# Antibody Fv mutations against ribosome-binding factor A

The target was bacterial ribosome-binding factor A.

Target sequence (residues cited without a prefix): MASIRCERVSTLLQKEIGEILLKGLRDPRIGFVTVTGVEVTKDMRSAKVFVSILGDALVKKETMEALHHARPYIQNQLGTRIRLRFMPILHFYLDESGERGARIESLIQKLHLETK

Starting Fv (heavy chain H:, light chain L:, each numbered sequentially): VH: QVQLVQSGAEVKKPGASVKVSCKASGYYFIRYGTSWVRQAPGQGIEWMGWIIDGLRKANYAQKVQGRVTMTTDRSTSTAYMDLRSLRSDDTAVYYCARDELKYTFFNLDWYPMDVWGQGTTVTVSS VL: DVVMTQSPLSLPVTLGQPASISCRSSQSVVDSNGNTNLNWFQQRPGQSPRRLIYKVSNRDSGVPDRFSGSGSGTDFTLKISRVEAEDVGFYYCMQNNVIPWTFGGGTKVEIK

Backbone model:
Amino acid sequence: MASIRCERVSTLLQKEIGEILLKGLRDPRIGFVTVTGVEVTKDMRSAKVFVSILGDALVKKETMEALHHARPYIQNQLGTRIRLRFMPILHFYLDESGERGARIESLIQKLHLETK
Amino acid sequence: QVQLVQSGAEVKKPGASVKVSCKASGYYFIRYGTSWVRQAPGQGIEWMGWIIDGLRKANYAQKVQGRVTMTTDRSTSTAYMDLRSLRSDDTAVYYCARDELKYTFFNLDWYPMDVWGQGTTVTVSS
Amino acid sequence: DVVMTQSPLSLPVTLGQPASISCRSSQSVVDSNGNTNLNWFQQRPGQSPRRLIYKVSNRDSGVPDRFSGSGSGTDFTLKISRVEAEDVGFYYCMQNNVIPWTFGGGTKVEIK
């Protein structure tokens, strides 16, 4: 029961955070980022936002720093888009999972074939 | 102000190499690609390839594969195109142009060549 | 390679009159995301090319609204509603759907 509600909120947050990042933030370092997953805590007070970043290690580090810096703006934008009793505090994490990594490799391969 | 400034004109003999530079300013170089194209005298435009600094990735047109190397220097925001084994039909104006790649909600969208360098004339003659 | 065929090759136009340039691709330039990867460039005499239109119909910032792009599938059109003296030059369509990216042969617009 609680996991189903957490899952629905997580799916909503993933969509809305993705749209905020897509619209573009003032920090240009955020341009190669996609949201791969969101995990909301059972008490709905915080959310882990997993992101994939295209680039080398330096690019990934700089982009994570930019996301952390932009968190207050992103949370404010979320508040205008969705209505939750408590807006969870967002925490950004680099997605390093093998499963999500395979999905990202597929996107890069698609870029190589279609829009290079 | 977004700008691409290329190195000066070159005169080369067949068999030599040329390396053209393209200095970027006014934008975050790492997040953009750079395409190289050329235009032979009185001819249309031929795409040679692109390079994206932030991805450490380049792709070349098959016609120039094996003779071209594209590189970037992140510290100077400069892209380079090195064309080897020059032939007389390589005589052209060479341009760099900025390419934008956007991550959109699980999609990759490409927006090519929105800003252009001034061009670099390369003349290959014996 | 995707062949981009433009017509006409030469287009003399009276000032203030409309101009229309056709571009046909040898295969679809629509990607798997539904984007149509067709662009238009202008090259004035002695200058570098300049992008006018991206994704068929989207005008770049600073491009006058007398320029418009349309089309679908393999057939595309660039229109200038009222040609001005500054519009003289070459116009190129370009596809960025598959490598190598390819340009049309160009259309020379000139004032009669």

All structures and binding effects described here were predicted by computation, and none was measured.

Trial 1. H:asparagine 59 to serine, H:tyrosine 103 to serine and L:tryptophan 101 to phenylalanine were combined. H:Asn59 had hydrogen-bonded to His112, H:Tyr103 in CDR-H3 had covered Phe32, Val33, Thr34 and Leu54, and L:Trp101 had no stable contact. The variant scored below the baseline, the starting design. It could not be placed reliably, perhaps because serine left that largely hydrophobic patch uncovered.

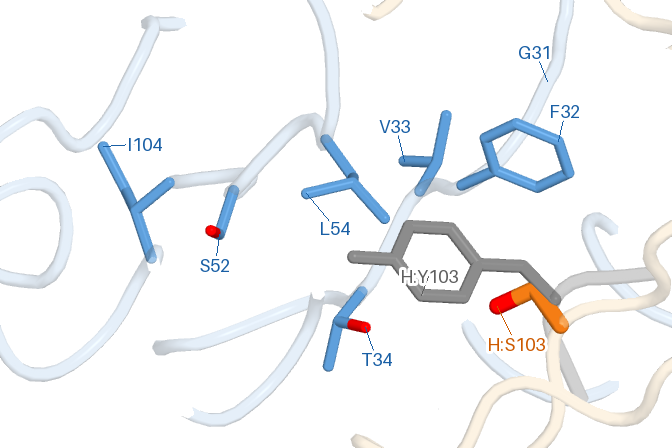
H:tyrosine 103 to serine near target Phe32 and Leu54, with the old side chain gray, the new one orange and target residues blue. The close-ups each come from a single predicted structure, whose polar contacts are dashed; the description keeps to bonds found in a majority of the models.

Trial 2. The mutations were H:arginine 31 to leucine, H:phenylalanine 106 to valine, L:asparagine 96 to serine and L:asparagine 97 to serine. H:Arg31 had hydrogen-bonded to Arg29 and Thr63, H:Phe106 had touched Thr36 and Arg103, and the asparagines were peripheral. The score was essentially level, and the baseline stayed. H:Leu31 met Val59 while H:Val106 only grazed the target, suggesting that the original contacts were replaceable.

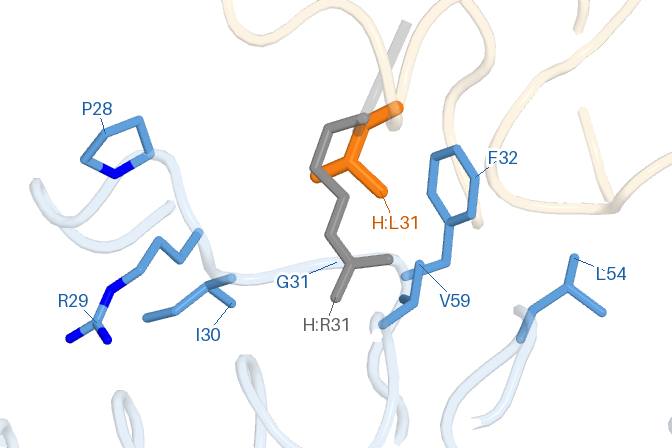
H:arginine 31 to leucine near target Arg29, Phe32 and Val59.

Trial 3. H:lysine 57 to leucine accompanied H:threonine 104 to isoleucine. The lysine had brushed Ile108 and His112, and the threonine had touched Leu22. The pair scored above the baseline and replaced it. H:Leu57 remained marginal, whereas H:Ile104 spread across Gly18, Leu21 and Leu22, a nonpolar helix face that probably suited isoleucine better.

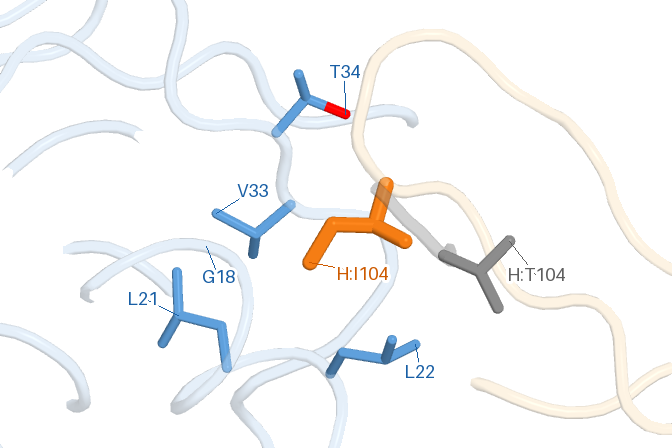
H:threonine 104 to isoleucine beside target Gly18, Leu21 and Leu22.

Trial 4. This trial combined H:leucine 55 to isoleucine, H:phenylalanine 105 to asparagine and H:tryptophan 110 to arginine. The old side chains had contacted Phe32 and Leu54, Gly18, and Leu111, respectively. Scoring far above the baseline, the variant took its place. The pose shifted, H:Ile55 additionally reached Ile104, and H:Arg110 skimmed Glu114. H:Asn105 paired backbones with Val33 and hydrogen-bonded to the Val35 backbone, plausibly anchoring CDR-H3 along that strand.

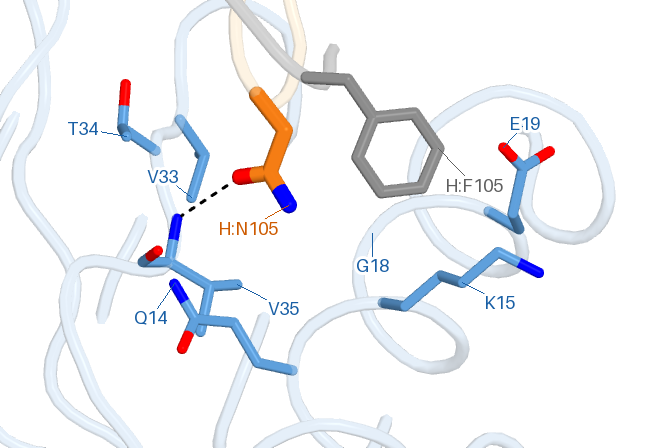
H:phenylalanine 105 to asparagine near target Gly18, Val33 and Val35.

Trial 5. H:tyrosine 28 to arginine, H:isoleucine 55 to proline and H:tyrosine 103 to isoleucine came together. H:Tyr28 had hydrogen-bonded to Glu62, both other residues had touched Phe32, and H:Tyr103 had paired backbones with Gly31 and Val33. The result fell far below the baseline. No dependable pose emerged, though disruption around Phe32 was a possible cause.

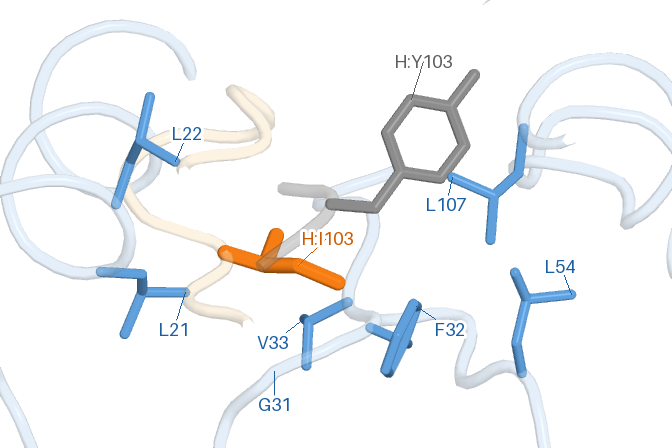
H:tyrosine 103 to isoleucine, overlaid on the earlier pose, near target Gly31, Phe32 and Val33.

Trial 6. H:asparagine 105 to phenylalanine alone reverted the residue bonded to Val33 and Val35. It scored far below the baseline. The ring lay against Lys15 and Gly18, both strand bonds vanished, and the pose moved. This isolated position 105 as important, probably because a small amide could bond to the strand where a bulky ring could not.

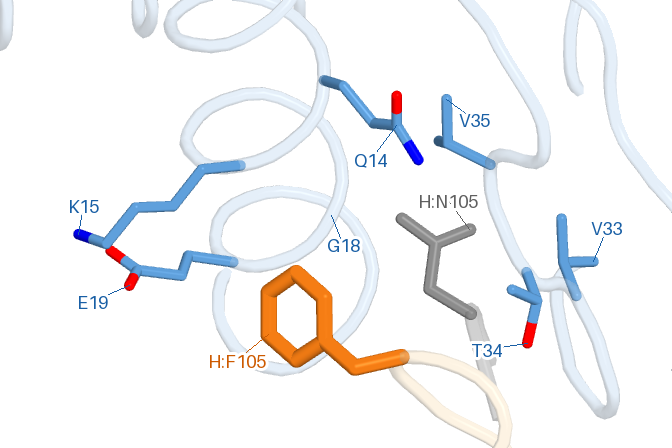
H:asparagine 105 to phenylalanine near target Lys15, Gly18 and Val35.

Trial 7. H:tyrosine 103 to phenylalanine was paired with H:asparagine 105 to aspartate. Both originals had bonded to the Val33 backbone, with H:Tyr103 also bonding to Ser106 and H:Asn105 to Val35. The score dropped far below the baseline. Backbone pairing survived, but the Ser106 and Val35 bonds did not. Aspartate cannot donate a side-chain hydrogen bond, which may explain part of the loss.

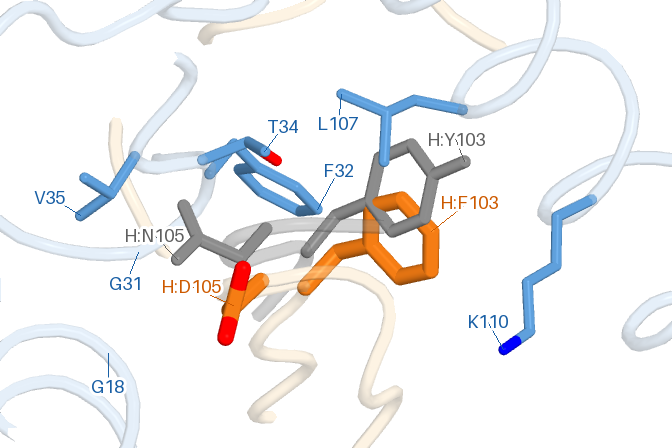
H:tyrosine 103 to phenylalanine and H:asparagine 105 to aspartate near target Phe32 and Val35.

Trial 8. The variant carried H:glutamate 100 to leucine, H:tyrosine 103 to asparagine, L:serine 28 to proline and L:isoleucine 99 to valine. H:Glu100 had formed a salt bridge with Arg26, H:Tyr103 had touched Phe32 and Leu107, L:Ser28 had grazed Thr115, and L:Ile99 had held Leu111 and His112. It scored below the baseline. In a shifted pose H:Leu100 met Pro28, H:Asn103 lost Leu107 and L:Val99 slid to Thr115 and Lys116, suggesting a looser hold on the C-terminal helix.

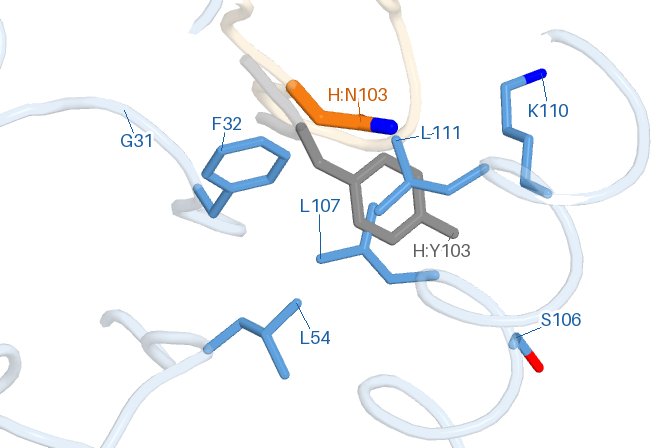
H:tyrosine 103 to asparagine near target Phe32, Leu107 and Leu111.

Trial 9. H:isoleucine 30 to threonine joined H:lysine 102 to alanine and H:tyrosine 111 to asparagine. H:Ile30 had brushed Leu58 and Val59, H:Lys102 had bonded to the backbones of Leu21, Leu22 and Leu25, and H:Tyr111 to Arg26. Their combination scored far below the baseline. H:Thr30 touched Val59, but both shortened CDR-H3 residues disengaged and the pose changed. The lysine had probably capped exposed carbonyls at the helix end, which alanine cannot do.

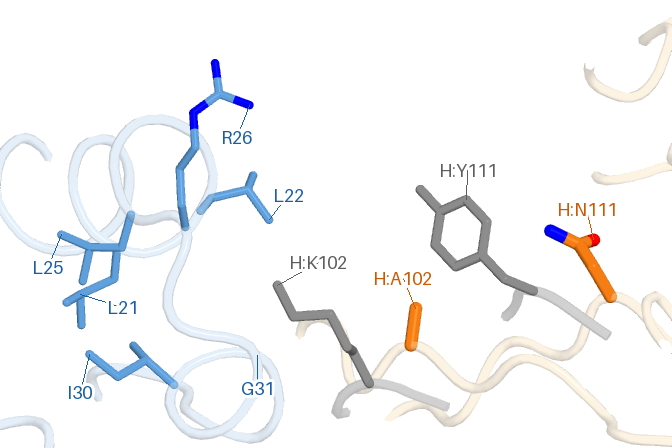
H:lysine 102 to alanine and H:tyrosine 111 to asparagine near target Leu22, Leu25 and Arg26.

Trial 10. The sole mutation, H:glutamate 100 to tryptophan, replaced the salt-bridge partner of Arg26. It scored above the baseline and was carried forward. The indole rested on Pro28, and this broad nonpolar contact apparently outweighed the ion pair. Leucine had also reached Pro28 in trial 8, where other mutations obscured its effect.

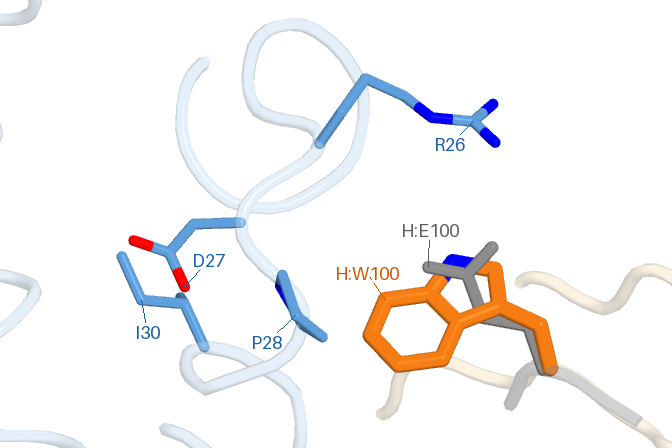
H:glutamate 100 to tryptophan beside target Arg26 and Pro28.

Trial 11. L:aspartate 31 to lysine was tested with L:asparagine 97 to leucine. The aspartate had sat against the like-charged Glu114, which the asparagine only grazed. The pair scored far below the baseline. L:Leu97 touched Glu114 and Thr115, but L:Lys31 found no partner, and L:Ser32 lost its bonds to Lys110 and Glu114. Disturbing CDR-L1 may have cost more than relieving the repulsion gained.

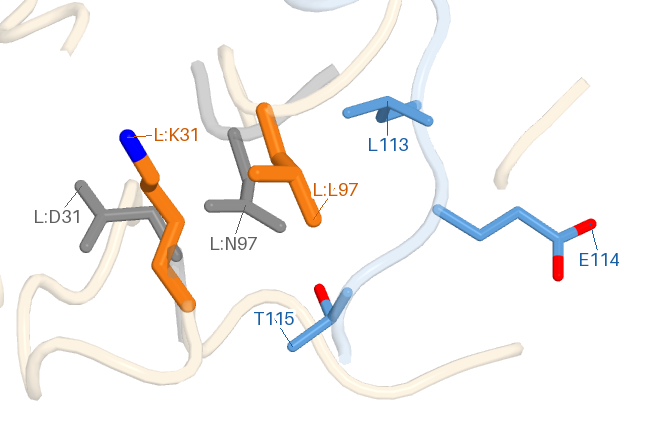
L:asparagine 97 to leucine and L:aspartate 31 to lysine near target Glu114 and Thr115.

Trial 12. The mutations were H:arginine 31 to valine, H:leucine 57 to methionine, H:phenylalanine 106 to glycine and L:asparagine 33 to aspartate. H:Arg31 had contacted Pro28, Gly31 and Phe32; H:Leu57, Leu107 and Ile108; and H:Phe106, Thr34, Gly101 and Ala102. L:Asn33 had been unengaged. The set scored above the baseline and succeeded it. H:Val31 touched Pro28 and Arg29, flexible H:Met57 added Ile104 and Leu111, and Lys110 gained a backbone bond from H:Gly106 and a salt bridge from L:Asp33. Fuller engagement of the C-terminal helix likely helped, although no mutation was isolated.

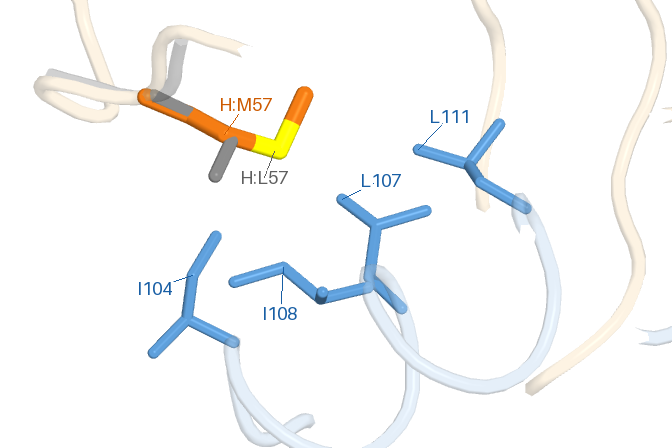
H:leucine 57 to methionine against target Ile104, Leu107, Ile108 and Leu111.

Trial 13. H:isoleucine 52 to alanine, H:leucine 101 to arginine, H:isoleucine 104 to phenylalanine and L:isoleucine 99 to glutamine were combined. H:Ile52 and H:Leu101 had flanked Phe32, H:Ile104 had sat between Leu21 and Val33, and L:Ile99 had held Leu111 and His112. The score was far below the baseline. H:Ala52 lost contact, H:Arg101 lost Leu107, H:Phe104 lost Ile30, Gly31 and Val33, and L:Gln99 moved to Thr115. These sites seemed to prefer medium-sized aliphatic side chains.

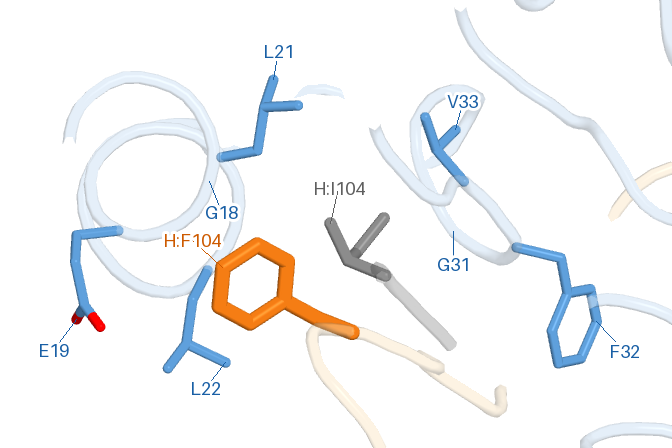
H:isoleucine 104 to phenylalanine near target Leu21, Leu22 and Val33.

Trial 14. This variant carried H:isoleucine 30 to proline, H:isoleucine 55 to leucine, H:tryptophan 100 to lysine and L:valine 98 to isoleucine. The originals had touched, respectively, Leu58 and Val59; Phe32, Leu54 and Ile104; Arg26 and Pro28; and Glu114. It came in below the baseline. H:Leu55 kept its partners and L:Ile98 moved to Thr115, but H:Pro30 and H:Lys100 retained only glancing contact, probably sacrificing useful packing.

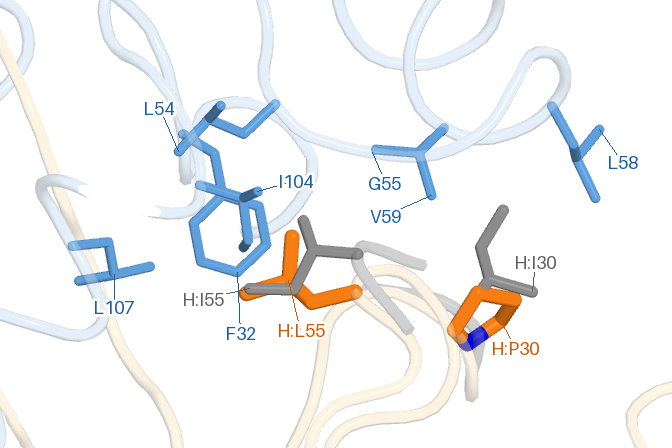
H:isoleucine 55 to leucine and H:isoleucine 30 to proline near target Phe32, Leu54 and Val59.

Trial 15. H:valine 31 to threonine, H:leucine 101 to asparagine, H:tyrosine 103 to arginine and L:serine 32 to isoleucine were introduced. H:Val31 had touched Pro28, both CDR-H3 residues had contacted Phe32 and Leu107, and L:Ser32 had bonded to Glu114 and Thr115. They scored far below the baseline. H:Thr31 bonded to Pro28 and H:Arg103 kept its backbone pairing, but H:Asn101 hardly reached Phe32 and L:Ile32 disengaged. Lost packing and lost hydrogen bonds plausibly both contributed.

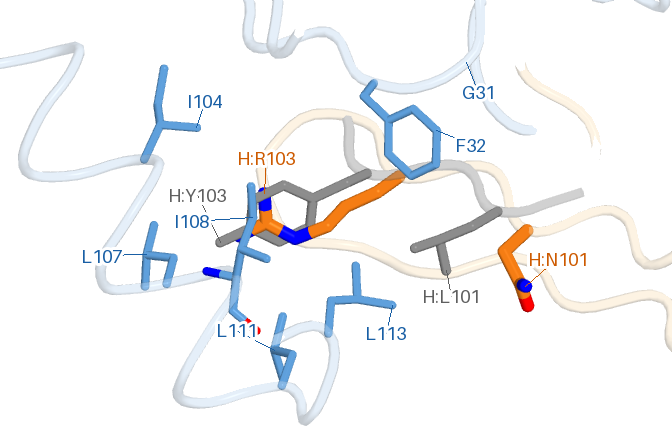
H:tyrosine 103 to arginine and H:leucine 101 to asparagine near target Phe32 and Leu107.

Trial 16. H:isoleucine 55 to asparagine accompanied H:asparagine 107 to phenylalanine. The isoleucine had contacted Phe32, Leu54 and Ile104, and the asparagine Leu22. The pair scored below the baseline. H:Phe107 added no partner and H:Asn55 merely skimmed Phe32, suggesting that an amide suited this hydrophobic cluster poorly.

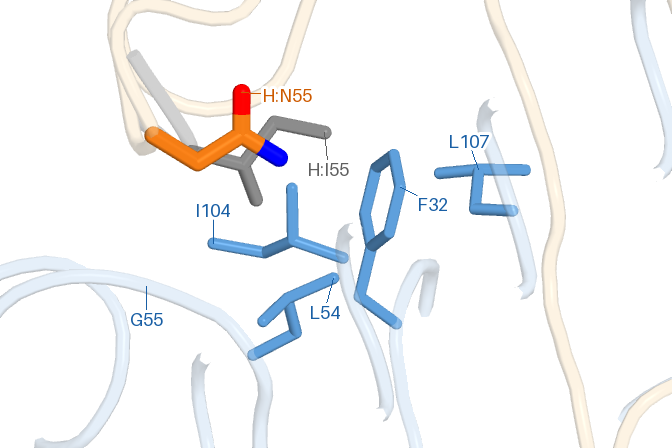
H:isoleucine 55 to asparagine near target Phe32, Leu54 and Ile104.

The best design, from trial 12, accumulated the mutations of trials 3, 4, 10 and 12. It scored far above the start, with a confidently predicted interface.

Final Fv: VH: QVQLVQSGAEVKKPGASVKVSCKASGYYFIVYGTSWVRQAPGQGIEWMGWIIDGIRMANYAQKVQGRVTMTTDRSTSTAYMDLRSLRSDDTAVYYCARDWLKYINGNLDRYPMDVWGQGTTVTVSS VL: DVVMTQSPLSLPVTLGQPASISCRSSQSVVDSDGNTNLNWFQQRPGQSPRRLIYKVSNRDSGVPDRFSGSGSGTDFTLKISRVEAEDVGFYYCMQNNVIPWTFGGGTKVEIK

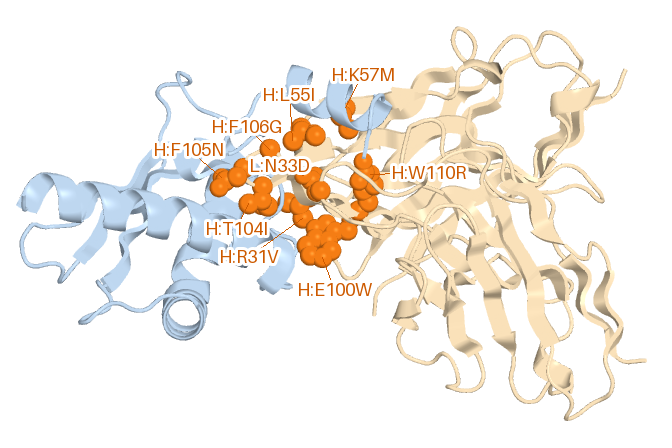
The final complex, with the target pale blue, the binder pale orange and side chains differing from the start as orange spheres.

The predictions favored a CDR-H3 bonded along the target's Gly31 to Val35 backbone, with tyrosine at H:103, isoleucine at H:104 and asparagine at H:105. They also favored aliphatic residues at H:52, H:55 and H:101 around Phe32, methionine at H:57 and isoleucine at L:99 against the C-terminal helix, and tryptophan at H:100 on Pro28. Preferred polar partners were lysine at H:102 for the backbone near Leu22, serine at L:32 for Glu114 and aspartate at L:33 for Lys110. Only H:100 and H:105 were tested singly, so the other preferences are less certain. The models argued against small or polar replacements around Phe32, phenylalanine at H:104 or H:105, and loss of the hydrogen bonds from H:Lys102 or L:Ser32.